Mutating a minibinder against a phage gp6-like head-tail connector protein

The site on this phage gp6-like head-tail connector protein, from Bacilli, posed a problem of mixed chemistry. Greasy side chains, charged groups and exposed loop backbone lay close together, so a binder had to cover the nonpolar surface without burying polar groups unpaired.

Target sequence: MAEFITASELADELHIDQTPEELATLGALIKDASAIVRGSISPDLTEADALVKAPEQFNRLVGSVATSLYYDRALTNGFSHGQMIILQQITGIVKGGA

Starting binder, 70 residues: SFFDEPFGPEDVRLLVLHLNGMRPLYRAGLMSAEDFRSDNRRAVARLAERSPEAARQADEEDAELERELQ

The two are predicted to dock like this:
């Protein structure tokens, strides 16, 4: 079972210095991204359930949305087409596998 | 449905972020008008329960978006 993305892993991917301040910021954004993604699929979908049902896709999308939030805190540029494709994939897995 | 219960005390901020995420997809033609309006109506109704001011701002922004897409 895939582990959930961490602030340290995201910082590495983005080449962000891993100061306590940056790690705290990224951790909060990962939590926000998880909530937005899960709420877009189903009001009852927990983080644990998403990781069981679609671990790779959920981790990838959460990291991507957290990245968007890091550089665009108000999501002024919105979700990308790629983020929507992954969201649709997770939705299909979660609802089709139910 | 989408924002029925999951977000707790930060519902307003997360609902605003959701609406912001969806508008550019609609503007770019990546969501049908039916899907956008259905999702938007539910999200704004939930937002209005928490912050009438934020819901009014969302409605104004959405009305402007629809005018641009005529």
């Amino acid at each position: 079972m895939a582990e959930f993305i961490t602030a340290s892993e995201l910082a590495d991917e983005l080449h962000i210095d891993q100061t306590p301040e940056e790690l705290a910021t990224l951790g909060a954004l990962i939590k926000d991204a998880s909530a937005i993604v899960r709420g877009s699929i189903s009001p009852d979908l927990t983080e644990a359930d998403a990781l069981v049902k679609a671990p790779e896709q959920f981790n990838r999308l959460v990291g991507s949305v957290a990245t968007s939030l890091y550089y665009d805190r108000a999501l002024t540029n919105g979700f990308s087409h790629g983020q929507m494709i992954i969201l649709q994939q997770i939705t299909g897995i979660v609802k089709g596998g139910a | 449905s989408f924002f029925d219960e999951p977000f707790g005390p930060e519902d307003v901020r997360l609902l605003v972020l959701h609406l912001n995420g969806m508008r550019p997809l609609y503007r770019a033609g990546l969501m049908s008008a039916e899907d956008f309006r259905s999702d938007n109506r539910r999200a704004v109704a939930r937002l209005a329960e928490r912050s009438p001011e934020a819901a009014r701002q969302a409605d104004e922004e959405d009305a402007e978006l629809e005018r641009e897409l005529q």

The starting binder laid its first helix against the target's D32 and I36 and along the loop around target A74 to F79. All structures and binding effects here are model predictions, and experiments might show something different. Each design was built from the incumbent, the best design so far, and its mutations were carried forward only if it took over. Mutated positions always belong to the binder.

Design 1. The mutations were R to A at position 13, G to Q at 21 and D to F at 39. R13 had formed a salt bridge with target D32, G21 a backbone hydrogen bond with target F79, and D39 no steady contact. The design underperformed in silico. No reliable pose emerged, so the cause could not be traced.

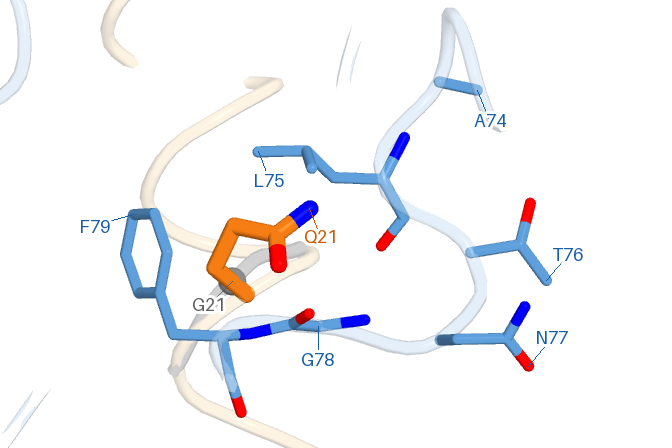
G to Q at 21, overlaid on the earlier pose near target A74 to F79, with the old side chain gray, the new one orange and target residues blue. Here and below, any dashes link polar atoms that lie close in one sampled model; the text follows the consensus of the predictions, so the two can differ.

Design 2. L became A at position 17, H became Q at 18, and L became W at 30. L17 had rested on target I36, A74 and L75, H18 had grazed target S40 and F79, and L30 had met target H81. This variant was inferior by the score and could not be placed with confidence. Lost nonpolar contact was one possible cause.

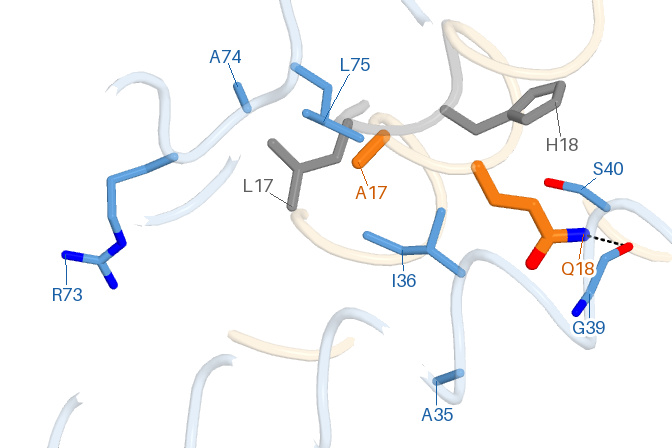
L to A at 17 and H to Q at 18, near target I36, S40, A74 and L75.

Design 3. This combined G to Q at position 21, P to A at 24 and E to R at 64. G21 had bonded to the backbone of target F79, P24 had lain against target N77 and G78, and E64 had no lasting contact. The modelled interaction became much stronger, making this the incumbent.

The pose shifted. Q21 lay against target I36 and F79 and hydrogen-bonded to target S40 and the F79 backbone, while binder F2 and F3 reached target P43. A24 made only faint contact and R64 nothing steady. Glutamine plausibly suited this mixed surface, and removing proline may have relaxed the helix. Neither was isolated, and Q21 had not been enough in design 1.

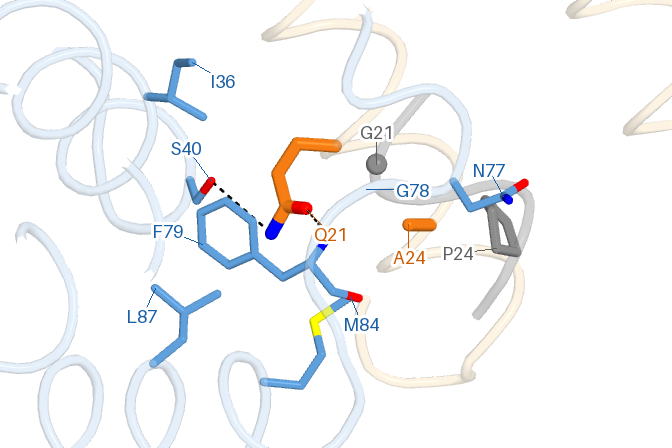
G to Q at 21 and P to A at 24, with target I36, S40, N77, G78 and F79.

Design 4. The changes were F to W at position 3, L to W at 30 and E to A at 49. F3 had touched target P43, L30 had sat on target Q88, and E49 had no steady partner. The result underperformed in silico. W30 spread over target M84, L87 and Q88, but W3 only brushed P43 and binder H18 lost target G39. Extra contact at one edge apparently did not offset losses elsewhere.

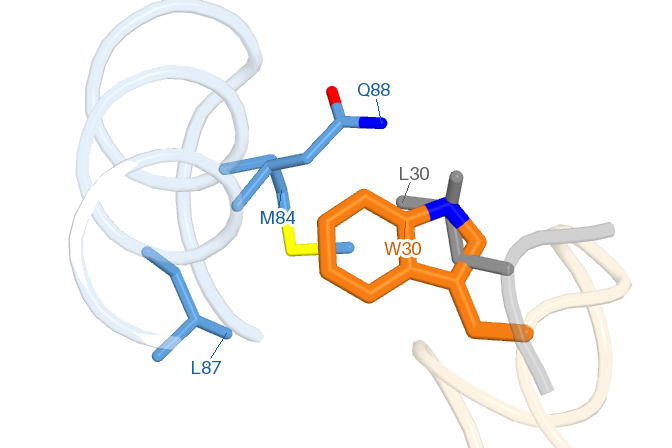
L to W at 30, beside target M84, L87 and Q88.

Design 5. L went to S at position 17, M to N at 22, and L to M at 30. L17 had covered target I36, A74 and L75, M22 had skimmed target G39 and S40, and L30 had met target Q88. By the score it was far inferior, with no dependable pose. A serine hydroxyl may have been poorly accommodated among nonpolar neighbours.

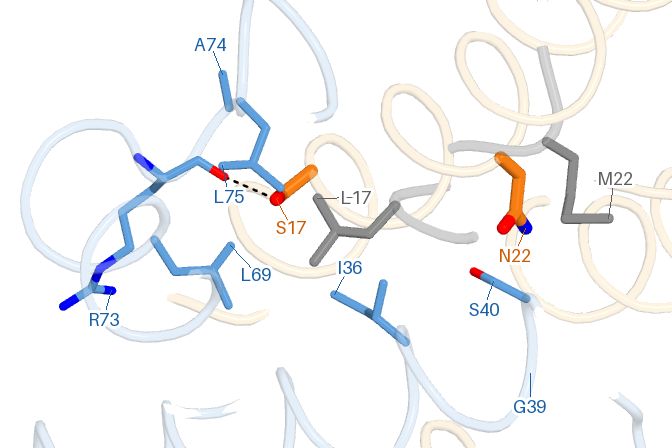
L to S at 17 and M to N at 22, near target I36, G39, S40 and L75.

Design 6. The mutations were S to E at position 1 and N to Q at 20. S1 had lightly touched target P43 and D44, while N20 had hydrogen-bonded to the backbone of target A74 and leaned on T76. The modelled interaction weakened sharply, and the binder's placement was uncertain. A longer amide might have overshot the backbone, or glutamate might have repelled D44.

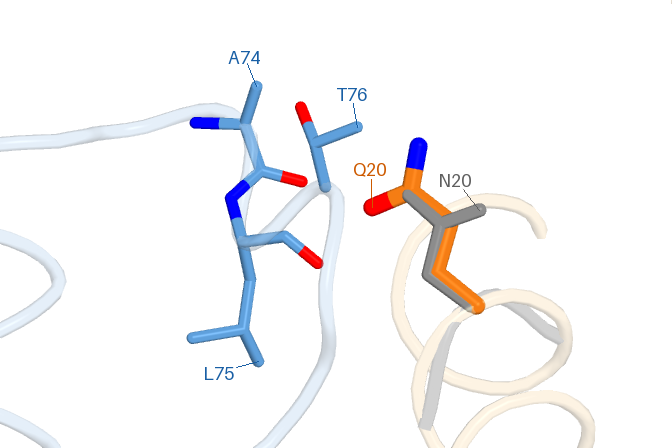
N to Q at 20, overlaid on the earlier pose beside target A74, L75 and T76.

Design 7. L was changed to F at position 17 and Q to V at 21. Both old residues had contacted target I36, with L17 also on target A74 and L75 and Q21 bonded to target S40 and F79. This pair underperformed badly in silico, leaving no credible pose. Valine could not supply glutamine's side-chain hydrogen bonds, and the ring may have added crowding.

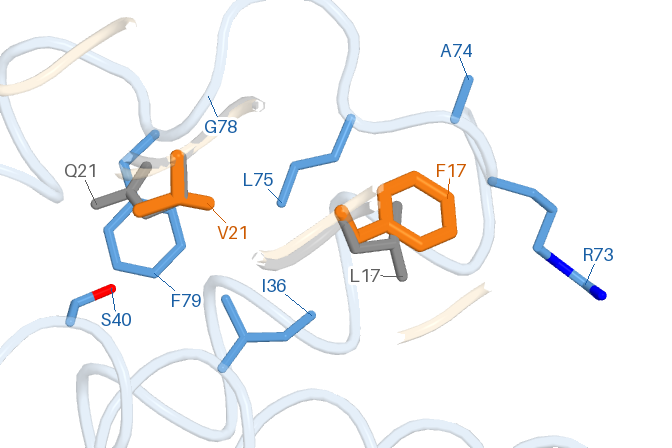
L to F at 17 and Q to V at 21, overlaid on the earlier pose with target I36, S40, L75 and F79.

Design 8. This carried F to Y at position 2, L to F at 14 and M to R at 22. F2 had packed against target P43 and bonded to its backbone, L14 had lain on target D32, and M22 had grazed target G39 and S40. It proved far inferior by the score. Without a trustworthy pose, added bulk and added polarity remained equally plausible causes.

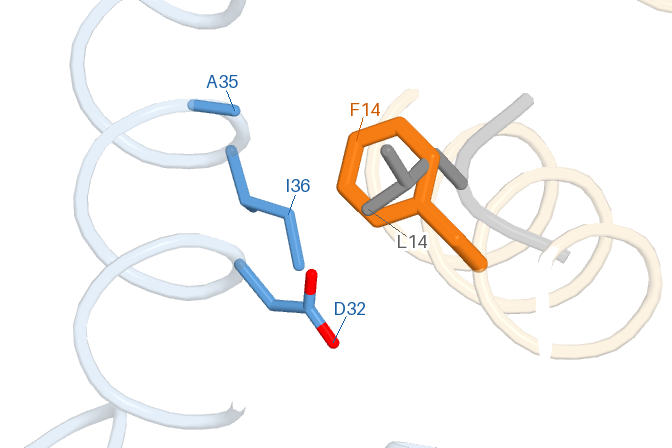
L to F at 14, near target D32, A35 and I36.

Design 9. The mutations were R to A at position 13 and L to A at 17. R13 had paired with target D32, and L17 had pressed on target I36, A74 and L75. The design outperformed the incumbent in silico and replaced it.

A13 met target R73, and A17 lightly touched target I36, L69, R73, A74 and L75. Binder V16, N20 and M22 gained contacts with target A74, L75 and S40 respectively, although F2 and F3 lost their packing against target P43. Smaller side chains probably let the helix settle against the loop. Each mutation had appeared in a losing design, so context seemed to matter.

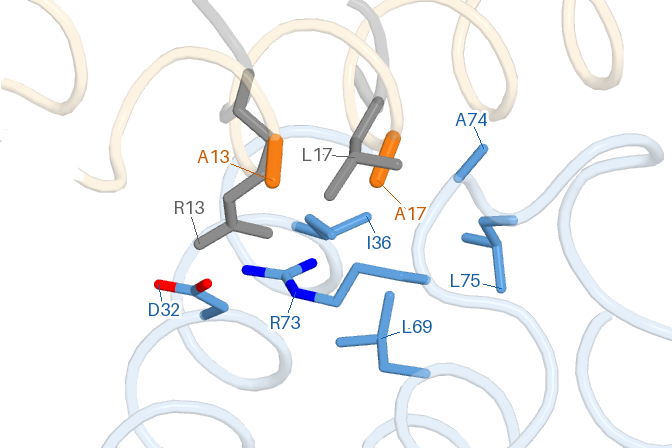
R to A at 13 and L to A at 17, with target D32, I36, L69 and R73 to L75.

Design 10. A became G at position 17, M became I at 22, and L became F at 25. A17 had brushed target I36 and its neighbours, M22 and L25 had both met target S40, and L25 had also reached target M84. The modelled interaction grew much weaker, with no settled pose. Glycine may have loosened the helix, or the other replacements fitted poorly.

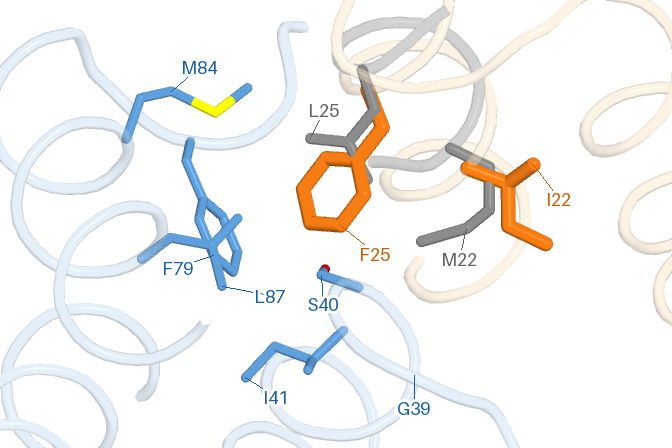
M to I at 22 and L to F at 25, overlaid on the earlier pose near target S40, F79 and M84.

Design 11. The changes were S to I at position 1, N to W at 20 and L to F at 25. S1 had skimmed target P43 and D44, N20 had bonded to the backbone of target A74, and L25 had lain on target S40 and M84. It underperformed by a wide margin in silico and lacked a convincing placement. Tryptophan was unlikely to reproduce asparagine's hydrogen bond.

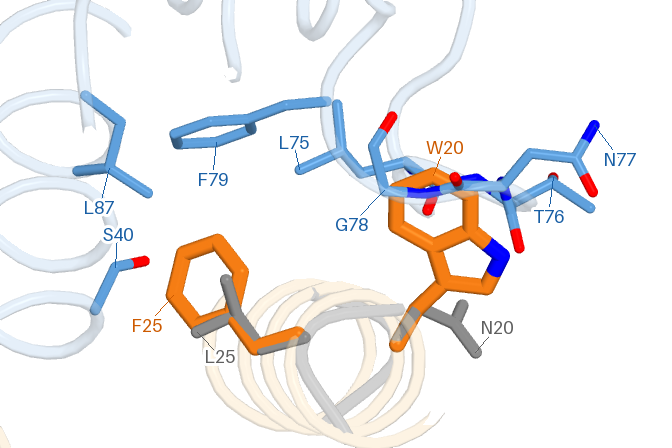
N to W at 20 and L to F at 25, overlaid on the earlier pose with target S40 and L75 to F79.

Design 12. F went to I at position 2, A to K at 17, and L to M at 25. F2 had engaged target A35 and P43, A17 had grazed target I36 through to the L75 loop, and L25 had touched target S40 and M84. The score marked it as far inferior, and its pose was unresolved. Lysine would have put positive charge near target R73, in mostly greasy surroundings.

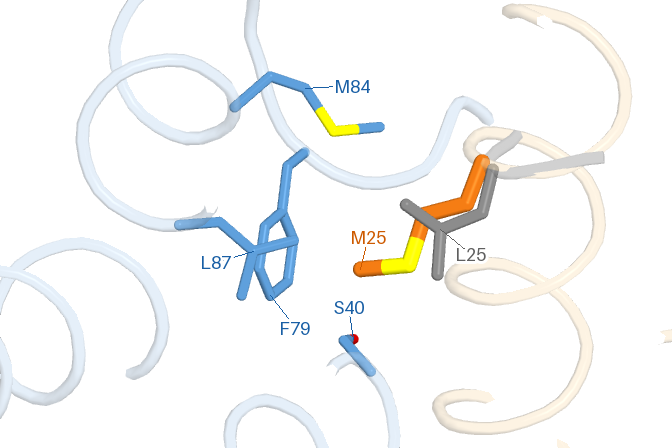
L to M at 25, overlaid on the earlier pose beside target S40, F79, M84 and L87.

Design 13. This combined F to Y at position 2, A to E at 13 and A to W at 17. F2 had contacted target A35 and P43, A13 had rested on target R73, and A17 had sat loosely by target I36 and L75. The modelled interaction was far weaker, with no reliable pose. Tryptophan may have been too large for the space alanine occupied.

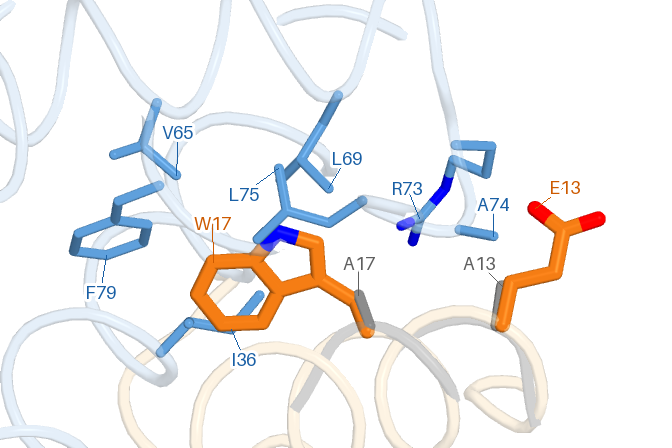
A to E at 13 and A to W at 17, overlaid on the earlier pose near target I36, L69, R73 and L75.

Design 14. The mutations were A to Q at position 13, H to M at 18 and N to S at 40. A13 had met target R73, H18 had just reached target I36 and G39, and binder N40 had no steady contact. Superior by the score, this became the incumbent.

Q13 kept the R73 contact, and M18 packed against I36 and G39. Binder F3 regained target P43, though M22 lost target S40 and binder D11 came near the like-charged target D32. Flexible, nonpolar methionine plausibly fitted better than histidine, but its contribution was not isolated.

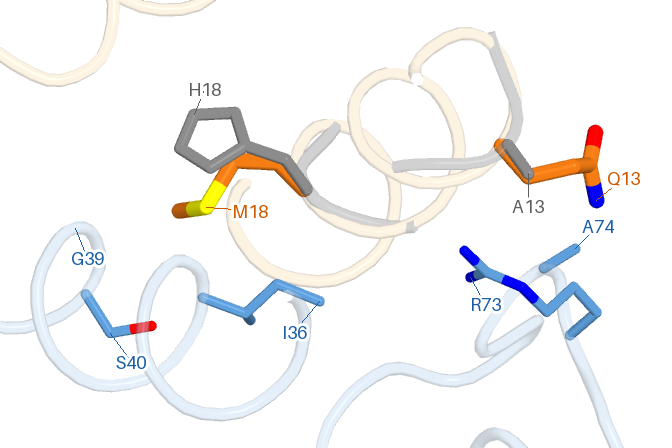
A to Q at 13 and H to M at 18, with target I36, G39 and R73.

Design 15. A was changed to F at position 17, M to A at 18, and A to G at 24. A17 had brushed target I36 and L75, M18 had covered target I36 and G39, and A24 had grazed target N77, G78 and M84. The design underperformed heavily in silico. In a shifted pose, F17 met target I36, L75, G78 and F79, A18 kept only G39, and G24 lost steady contact. Binder N20 lost its hydrogen bond to target A74, suggesting that the ring had displaced the helix.

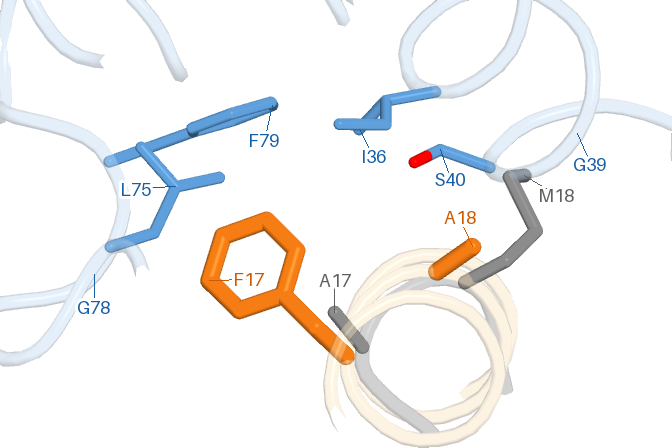
A to F at 17 and M to A at 18, with the old binder overlaid on the new pose near target I36, G39 and F79.

Design 16. The changes were S to N at position 1, A to I at 17 and N to L at 20. S1 had skimmed target P43 and D44, A17 had lightly met target I36 and L75, and N20 had bonded to target A74. The modelled interaction became far weaker, and no pose was convincing. Leucine lacked the bonding amide, and branched isoleucine may have crowded the loop.

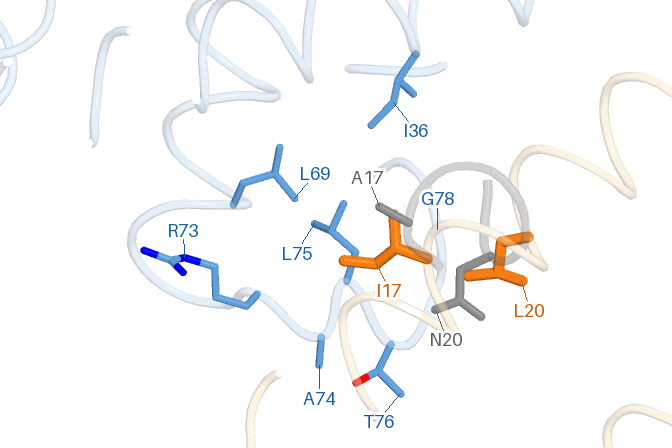
A to I at 17 and N to L at 20, near target I36 and R73 to T76.

Design 17. Three starting residues returned: Q to R at position 13, M to H at 18 and A to P at 24. Q13 had lain on target R73, M18 on target I36 and G39, and A24 faintly on target N77, G78 and M84. This was far inferior by the score. R13 sat against R73 without regaining its salt bridge, while H18 and P24 made only glancing contacts. Adjacent positive charges and thinner packing probably outweighed a new salt bridge between binder E5 and target R38.

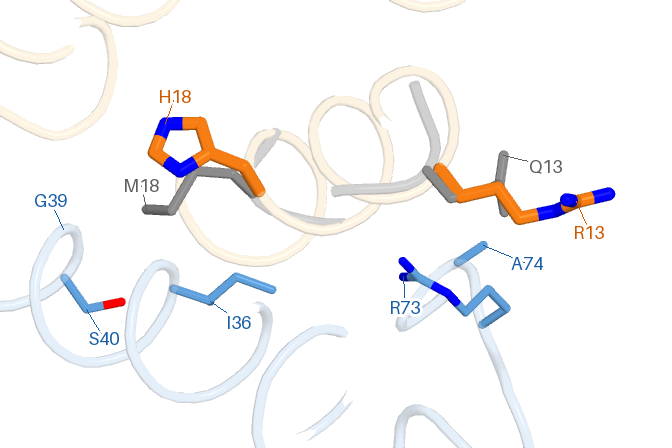
Q to R at 13 and M to H at 18, with target I36, G39 and R73.

Design 18. Q became E at position 13, A became M at 17, and N became L at 20. Q13 had touched target R73, A17 had grazed target I36 and L75, and N20 had bonded to target A74. The variant underperformed in silico. The pose moved, with M17 on target I36, L75, G78 and F79, L20 on target N77, and E13 unpartnered. Binder F7 reached target P43 as F2 and F3 left it. The new packing apparently did not repay the lost backbone bonds.

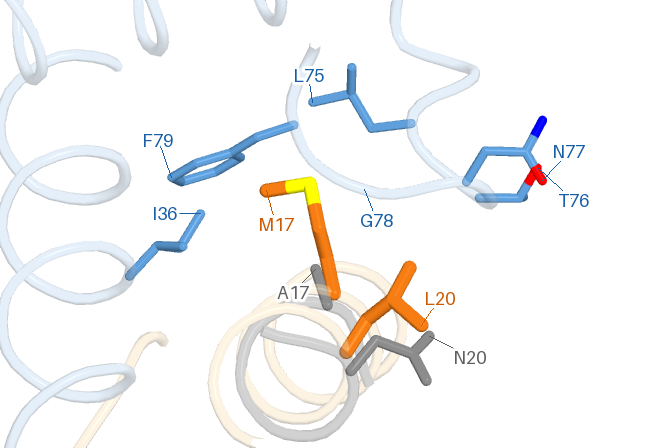
A to M at 17 and N to L at 20, with the old binder overlaid on the new pose near target I36, L75, N77 and F79.

Design 19. The mutations were F to L at position 3, M to T at 18 and A to E at 24. F3 had rested on target P43, M18 on target I36 and G39, and A24 lightly on target N77, G78 and M84. The modelled interaction weakened greatly. E24 lay against N77 and G78, but L3 lost steady contact and T18 scarcely reached I36. Reduced nonpolar coverage was the likely cost.

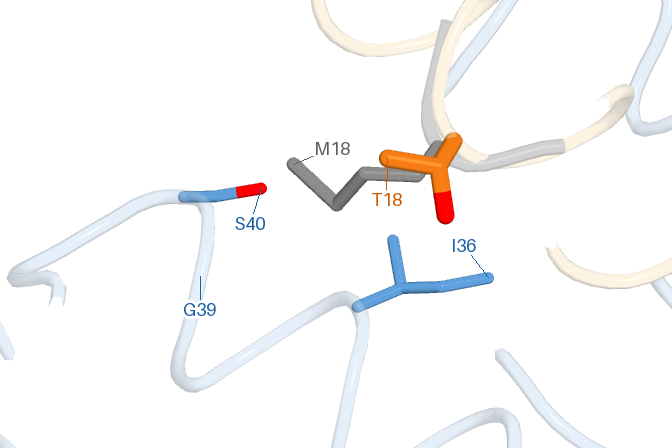
M to T at 18, beside target I36, G39 and S40.

Design 14 was the overall best, far superior to the start by the score and with a confidently predicted interface. It differed from the start by Q13, A17, M18, Q21, A24, S40 and R64.

Final binder: SFFDEPFGPEDVQLLVAMLNQMRALYRAGLMSAEDFRSDSRRAVARLAERSPEAARQADEEDARLERELQ

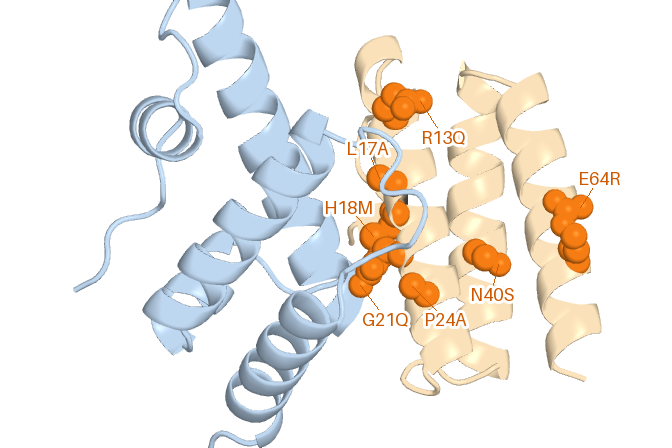
The final complex, with the target pale blue, the binder pale orange and side chains that differ from the start as orange spheres.

The predictions favored a helix that combined nonpolar cover with hydrogen bonds to the target's loop backbone. Binder L14 and M18 covered target I36, Q21 bonded to target S40 and F79, and N20 bonded to target A74. Position 17 did best with alanine, and position 13 with a neutral residue beside target R73. At the edges, binder F2 and F3 held target P43, V16 met A74, L25 met M84 and L30 met Q88. Binder positions 40 and 64 made no steady contact.

The predictions argued against bulk, charge, serine or glycine at 17, replacing the amides at 20 and 21, and shortening the side chain at 18. Proline at 24 also looked unhelpful. Because mutations always came in groups, these preferences remain inferences about single positions.